Side-chain substitutions in a minibinder against a phage tail protein

The target is a phage tail protein, or possibly one domain of it: MSETAAWSYTNVATVYPRVYDDWNSTWTTGTPYLIDCTWTANNEVAVDASGKEFTTNLIFFTELKRNGIDATMPKRDWYIARGDTTAQADPLKAGANVIKAVTEWDMSPFGEEPDYKILT

The starting design is a 69-residue minibinder: MSPKLRAVLEKFRQLLGGDEPEILQVVLDKLEEIEREARRRGEEIDKKVAMPMAKEAAYEFLKRRARNQ

Here is the predicted structure of the unmutated complex.
């Protein structure tokens, strides 16, 4: 964990993977996991897959670590919620947002591991 | 510049060792932008968010510089 990450990424978020179930030919939610992060809000009205309007554009910043241990890379169409919501298996009931993009920044010029921006 | 944003700038100065004036200027410009936006919106500055935003600005500058060489 980098020095600046320890300074900034003092919050947690819960990532909900999307997993294809070959037996039922359907998409399910994988085991949620935590990442250390910080976030900022950009208020923007969006429409979810069911056509319902909601305010989106939470941006999460992270090194993709939890307590110094590497976390799985999140992917587009997965879900992320502020805080530790692992007690709730349903990302929609947890208030999670759909991940729209993940961007990586090479921070080696500062002697640090990469940072990531997660757009929702 | 507010004390919170000055703390971010000083952290970058420490990380760079003081020999990268172009990168420090990019960070400074971004932090001033963050301060102007916070003042415009009537919000307090969050140094935890300002740090990664300044990192992004520095990263984008380094990427542009490498592409032009």
């Amino acid at each position: 964990m980098s020095e600046t990450a320890a300074w900034s990424y003092t919050n947690v978020a819960t990532v909900y993977p999307r997993v294809y179930d070959d037996w039922n030919s359907t998409w399910t939610t994988g085991t949620p996991y935590l990442i250390d992060c910080t976030w900022t809000a950009n208020n923007e009205v969006a429409v979810d897959a069911s056509g319902k309007e909601f305010t989106t554009n939470l941006i999460f910043f992270t090194e993709l670590k939890r307590n110094g241990i590497d976390a799985t890379m999140p992917k587009r169409d997965w879900y992320i919620a502020r805080g530790d919501t692992t007690a709730q298996a349903d990302p929609l009931k947890a208030g999670a947002n759909v991940i729209k993009a993940v961007t990586e920044w090479d921070m080696s010029p500062f002697g640090e591991e990469p940072d990531y921006k997660i757009l929702t | 510049m507010s004390p919170k944003l000055r703390a971010v700038l000083e952290k970058f100065r420490q990380l760079l060792g003081g020999d990268e004036p172009e990168i420090l200027q990019v960070v400074l410009d971004k932090l001033e932008e963050i301060e102007r936006e916070a003042r415009r919106r009537g919000e307090e500055i969050d140094k935890k968010v300002a740090m990664p935003m300044a990192k992004e600005a520095a990263y984008e500058f380094l990427k542009r510089r490498a592409r032009n060489q």

All structures and all changes in binding described here are computational predictions, with no measurement to confirm them.

The first candidate carries Y59→L, in helix 3 of the binder, and ranks lower than the starting design. The tyrosine lies against target W105 and D106, whereas leucine reaches only W105. Binder P52 picks up W105 but leaves target Y9, and other contacts fall away. A branched aliphatic group probably covers this surface less well than a flat ring does. The starting design remains the current lead.

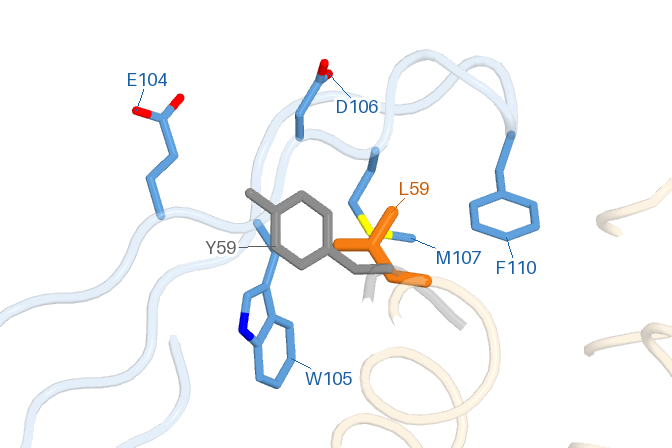
Y59→L beside target W105 and D106, with the old side chain in gray, the new one in orange and target residues in blue. Only one of the repeated predictions is pictured each time, with dashes for its possible hydrogen bonds; the text follows the consensus of the predictions, so the two can differ.

With A58→G, one position earlier in the helix, the rank is essentially unchanged. The alanine methyl group rests on target F110, which glycine only grazes, while binder Y59 gains a contact with target M107. The methyl group appears dispensable, but removing it brings no predicted advantage here, and the substitution is not kept.

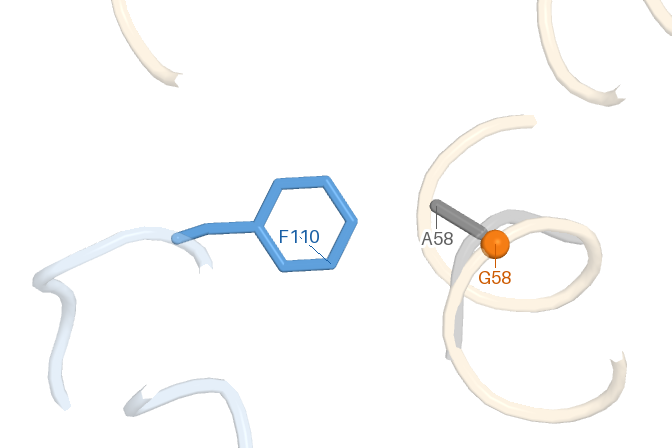
A58→G next to target F110.

K48→Y, also in helix 3, leaves the candidate level with the current lead. The lysine touches target S8, forms a backbone hydrogen bond with it, and hydrogen-bonds to target T10 and N11. Tyrosine gives up these bonds and lies against target W7 and S8. The new ring contact may offset the lost polar ones, which would mean that this position has more than one way to meet the target. Lysine stays.

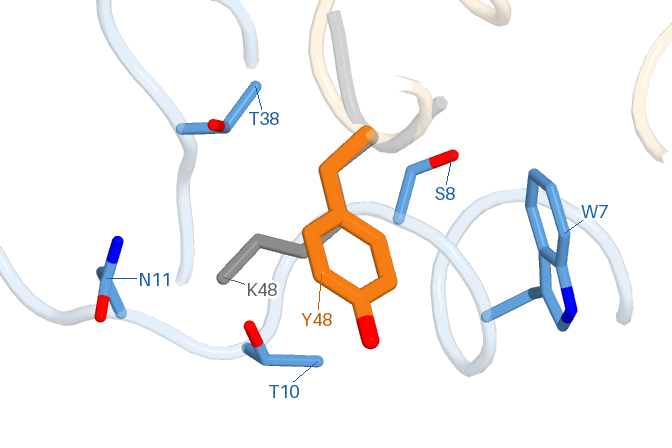
K48→Y among target W7, S8, T10 and N11.

The substitution E56→V, in helix 3, is computed to be unfavorable. The glutamate lies along target W105 and forms a salt bridge with target K117. Valine keeps the tryptophan contact but has no charge to offer the lysine, and binder F12 and I23 also lose touch with target F110. The missing salt bridge is a likely cause, although valine's modest helix propensity could contribute.

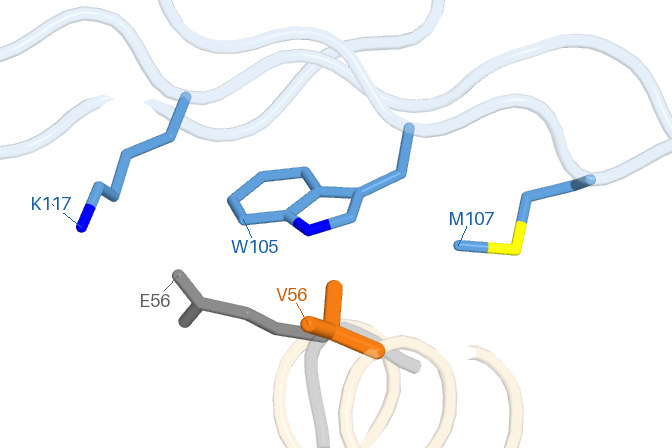
E56→V near target W105 and K117.

A polar replacement at the same position, E56→N, also ranks lower. Asparagine still touches target W105, but it is shorter than glutamate and neutral, and the link to target K117 disappears. This time no other contacts change. Since a nonpolar and a polar residue share both the loss and the outcome, the salt bridge is probably what makes E56 valuable, and glutamate is retained.

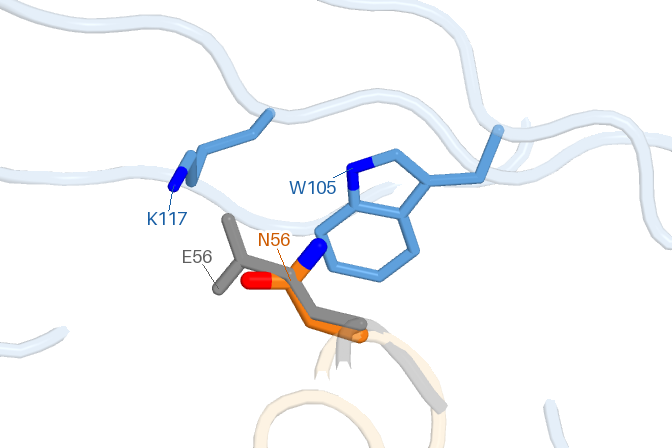
E56→N with target W105 and K117.

When the candidate carries Y59→E, it ranks far lower. The complex can no longer be modelled reliably, so there are no new contacts to compare with those that tyrosine makes to target W105 and D106. One plausible explanation is that glutamate removes the ring while bringing a negative charge close to the acidic D106. The candidate is set aside.

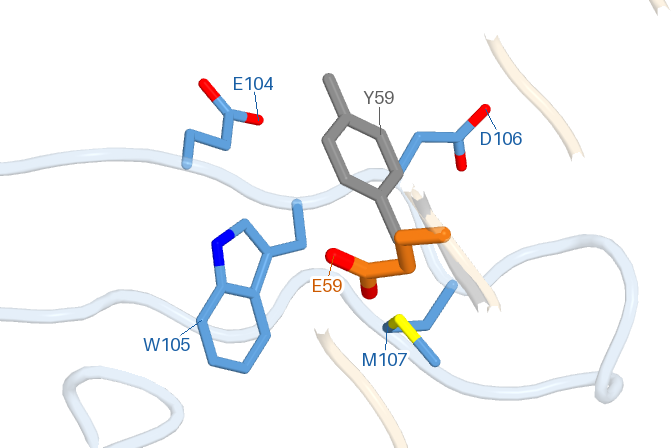
Y59→E, with the variant laid onto the earlier design's pose, near target E104, W105 and D106.

K47→P, near the start of helix 3, makes the modelled interaction stronger. Both lysine and proline lie against target W7. Elsewhere, binder A7 leaves that tryptophan, binder F12 leaves target F110, and binder K48 loses its backbone hydrogen bond, so added contacts cannot account for the gain. Proline is well tolerated in the first turn of a helix, and it may stiffen this segment while presenting a compact nonpolar ring to the indole. This candidate becomes the current lead.

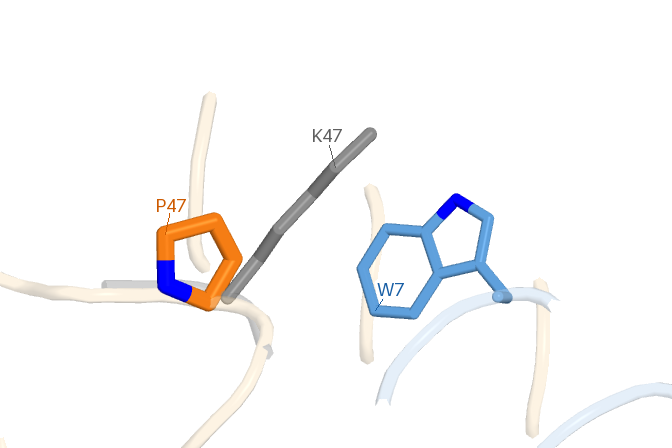
K47→P against target W7.

On this background, M53→K in helix 3 makes no appreciable difference to the rank. Methionine touches target F61, whereas lysine only brushes that ring and target N42. Exchanging a nonpolar side chain for a charged one at so little cost suggests a position on the rim of the interface. The current lead keeps its methionine.

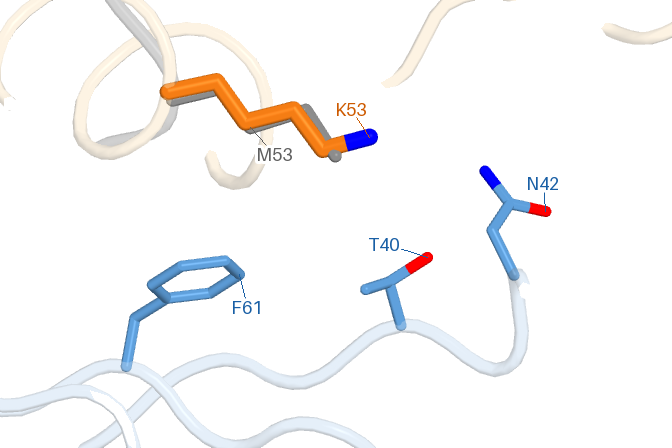
M53→K near target N42 and F61.

L15→D, in the loop after helix 1, ranks about the same as the current lead. In that design the leucine contacts target F110 and E112. Aspartate instead sits against target E3, bringing like charges together. Meanwhile binder L16 gains target T4 and E112, and binder F12 regains target F110. These neighbors may compensate for an otherwise poor pairing. The substitution is not carried forward.

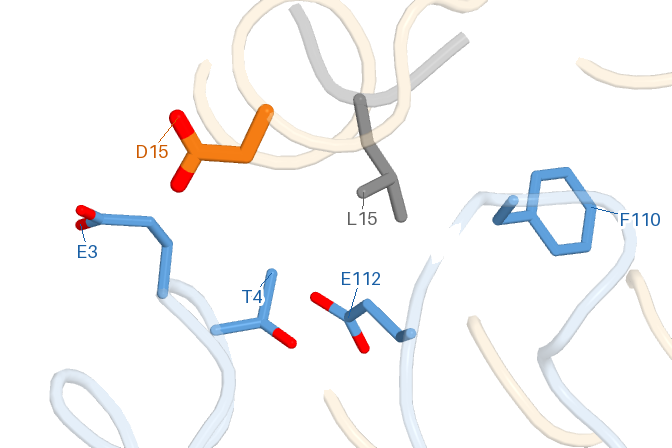
L15→D among target E3, T4, F110 and E112.

The modelled interaction gets weaker with Y59→I. Isoleucine keeps target W105 and adds M107, P109 and F110, but it loses D106, while binder L15 slips from target E112 and binder I23 from target F110. Touching more residues does not necessarily mean fitting better. As with leucine and glutamate, the aromatic ring and the D106 contact it supports are the likely missing features, so tyrosine stays.

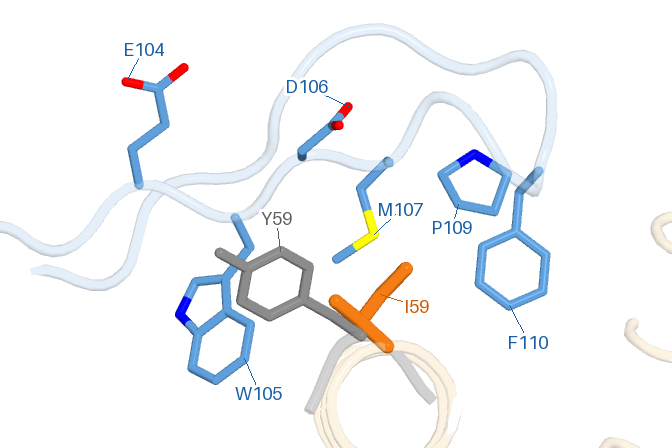
Y59→I beside target W105, D106, M107, P109 and F110.

A58→G, now made in the design that contains P47, is computed to be favorable. Glycine again has only a glancing contact with target F110, where alanine rested on the ring. This time, however, binder F12 gains F110 and binder K55 gains target W105. Removing the methyl group may let the surrounding side chains settle closer to the target. The earlier neutral result suggests that the effect depends on the background. The current lead now carries P47 and G58.

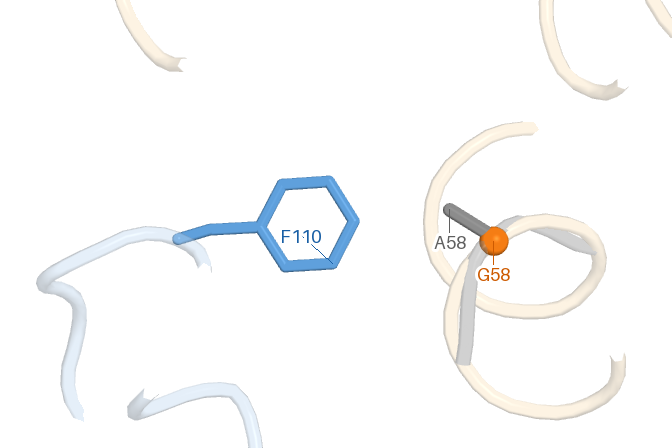
A58→G beside target F110.

Repeating M53→K on the new lead again leaves the rank about where it was. Here even methionine only skims target N42 and F61, and lysine is similarly loose beside target T40 and F61. Neither side chain is firmly engaged, which supports the reading of position 53 as peripheral. Methionine is retained.

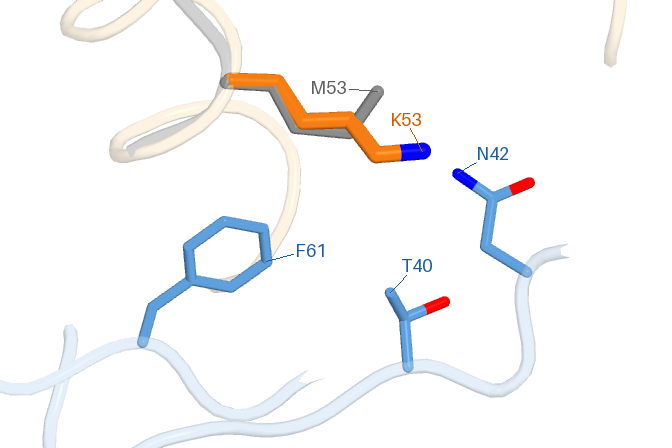
M53→K near target T40, N42 and F61.

The candidate with M51→R, in helix 3, ranks much lower. Methionine fits against T4, W7 and S8 on a helix of the target. Arginine keeps W7, hydrogen-bonds to T4 and forms a salt bridge with target E112, but it loses S8. Binder P47 also leaves W7, and binder K55 no longer lies against T4. The new polar bonds apparently cannot repay the cost of placing a bulky charged group in a site suited to a flexible nonpolar chain. The current lead is unchanged.

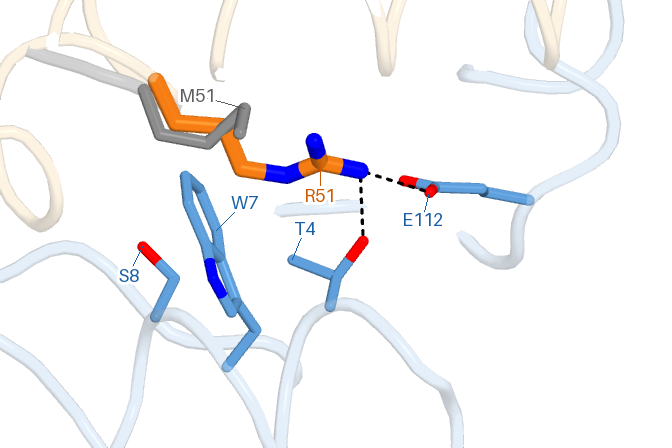
M51→R with target T4, W7, S8 and E112.

K55→R, one helical turn further along, is computed to be strongly unfavorable. Lysine hydrogen-bonds to target T4, forms salt bridges with target E112 and D115, and lies against target W105 and M107. Arginine preserves nearly all of this, but its contact with W105 is missing, as is that of binder P52. These changes seem small for so large a drop. The site may suit the compact ammonium group of lysine better than a broad guanidinium group, despite their equal charge. Lysine stays.

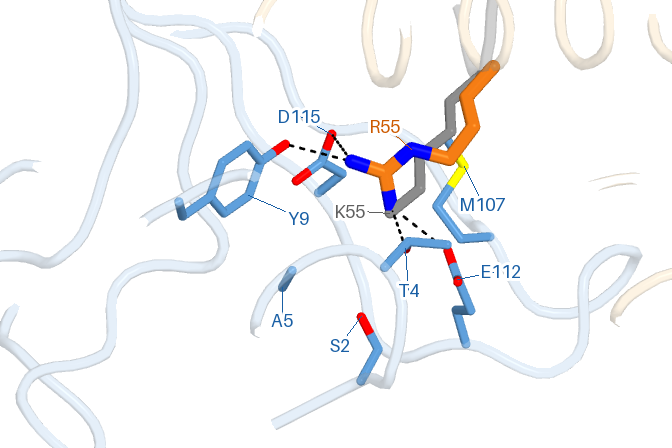
K55→R among target T4, M107, E112 and D115.

With L16→P, in the loop after helix 1, the candidate ranks higher. Proline touches target F110 just as leucine did, and neighboring binder L15 now joins it on that ring. There are losses too, as binder M51 leaves target S8 and binder K55 lies less closely against target W105 and D115. Proline restricts the backbone and may hold the loop in a shape that fits around F110. It joins P47 and G58 in the current lead.

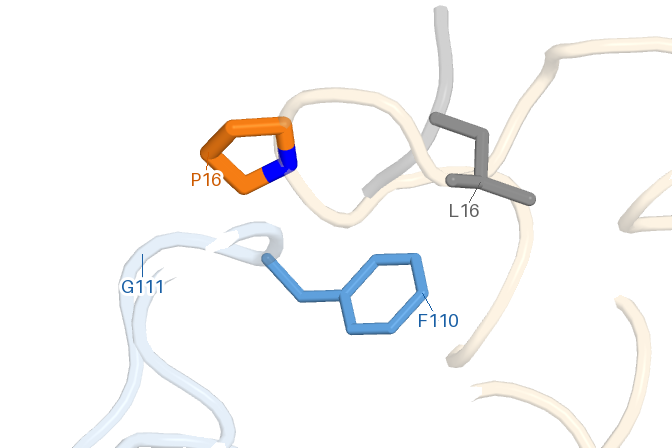
L16→P near target F110 and G111, with the old binder laid onto the new pose.

R41→K, in helix 2, has no clear effect on the predicted binding. Arginine makes only marginal contact with target N42, and lysine has no consistent partner on the target. A charge-preserving exchange at the edge of the site would be expected to matter little, and it is not adopted.

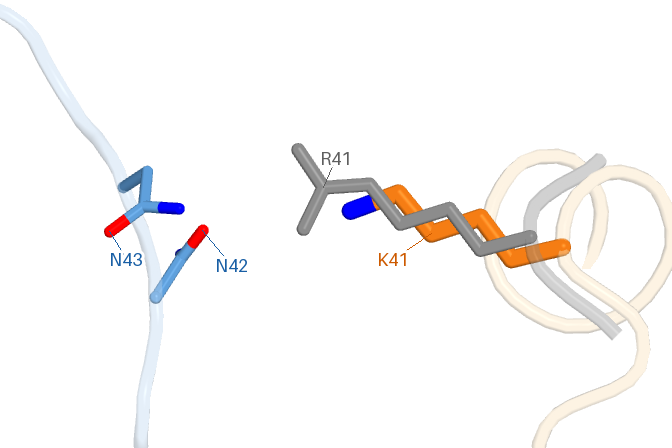
R41→K near target N42 and N43.

The modelled interaction becomes much weaker with L15→H. Histidine touches the same target residues as leucine, T4, F110 and E112, and even adds a hydrogen bond to E112, while binder K55 stops lying against T4. The contacts alone do not explain the size of the loss. Polarity is not a sufficient reason either, since aspartate was tolerated in an earlier background. The rigid ring may crowd the site of K55, or the loop may adjust less readily now that it contains P16. Leucine is kept.

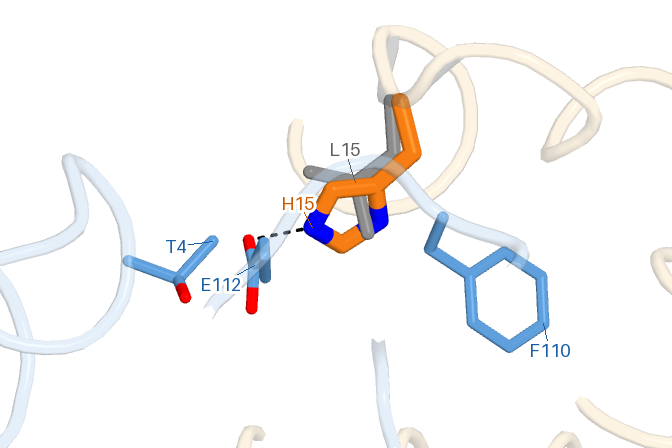
L15→H with target T4, F110 and E112.

Y59→F ranks on a par with the current lead. Phenylalanine lacks only the hydroxyl group of tyrosine and makes the same contacts with target W105 and D106. Set beside the lower ranks of leucine, isoleucine and glutamate, this result points to the aromatic ring as the useful feature. With no predicted gain, tyrosine remains.

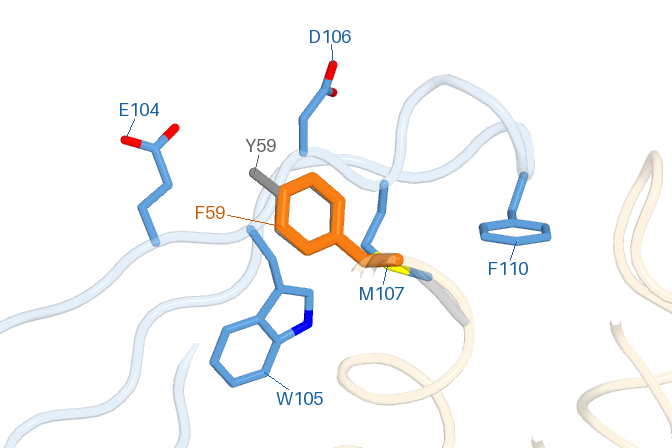
Y59→F against target W105 and D106.

The best design overall combines L16→P/K47→P/A58→G. It ranks far higher than the starting design, and its interface is predicted with confidence. Its sequence is: MSPKLRAVLEKFRQLPGGDEPEILQVVLDKLEEIEREARRRGEEIDPKVAMPMAKEAGYEFLKRRARNQ

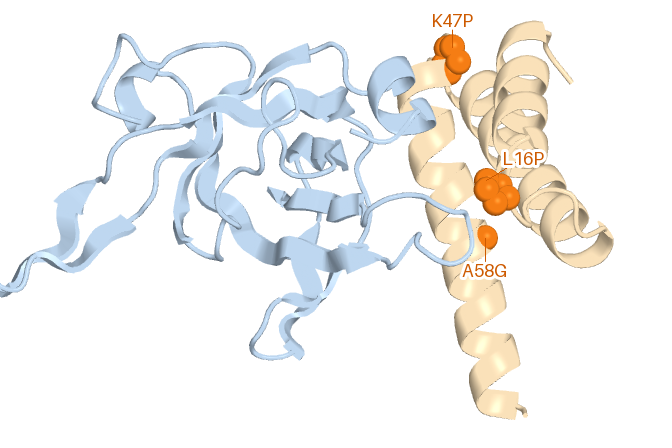
The whole final complex, with the target in pale blue, the binder in pale orange and the side chains that differ from the start as orange spheres.

Against this target, the predictions favor a binder whose helix 3 carries most of the interface. They call for lysine at binder position 55, paired with target E112 and D115 and hydrogen-bonded to target T4, and for glutamate at 56, paired with target K117. Position 59 needs an aromatic ring, tyrosine or phenylalanine, against target W105 and D106. Position 51 suits nonpolar methionine against target T4 and W7.

Around this core, binder V8, K11 and P47 help cover target W7, and binder F12, L15, P16, I23 and L62 surround target F110. Prolines at 16 and 47 are favored, as is glycine at 58 once P47 is present, while positions 41, 48 and 53 tolerate the replacements tried. The predictions argue against arginine at 51 or 55, neutral residues at 56, nonaromatic and especially acidic residues at 59, and histidine at 15. They appear to reward a close fit of side-chain shape more than extra polar bonds.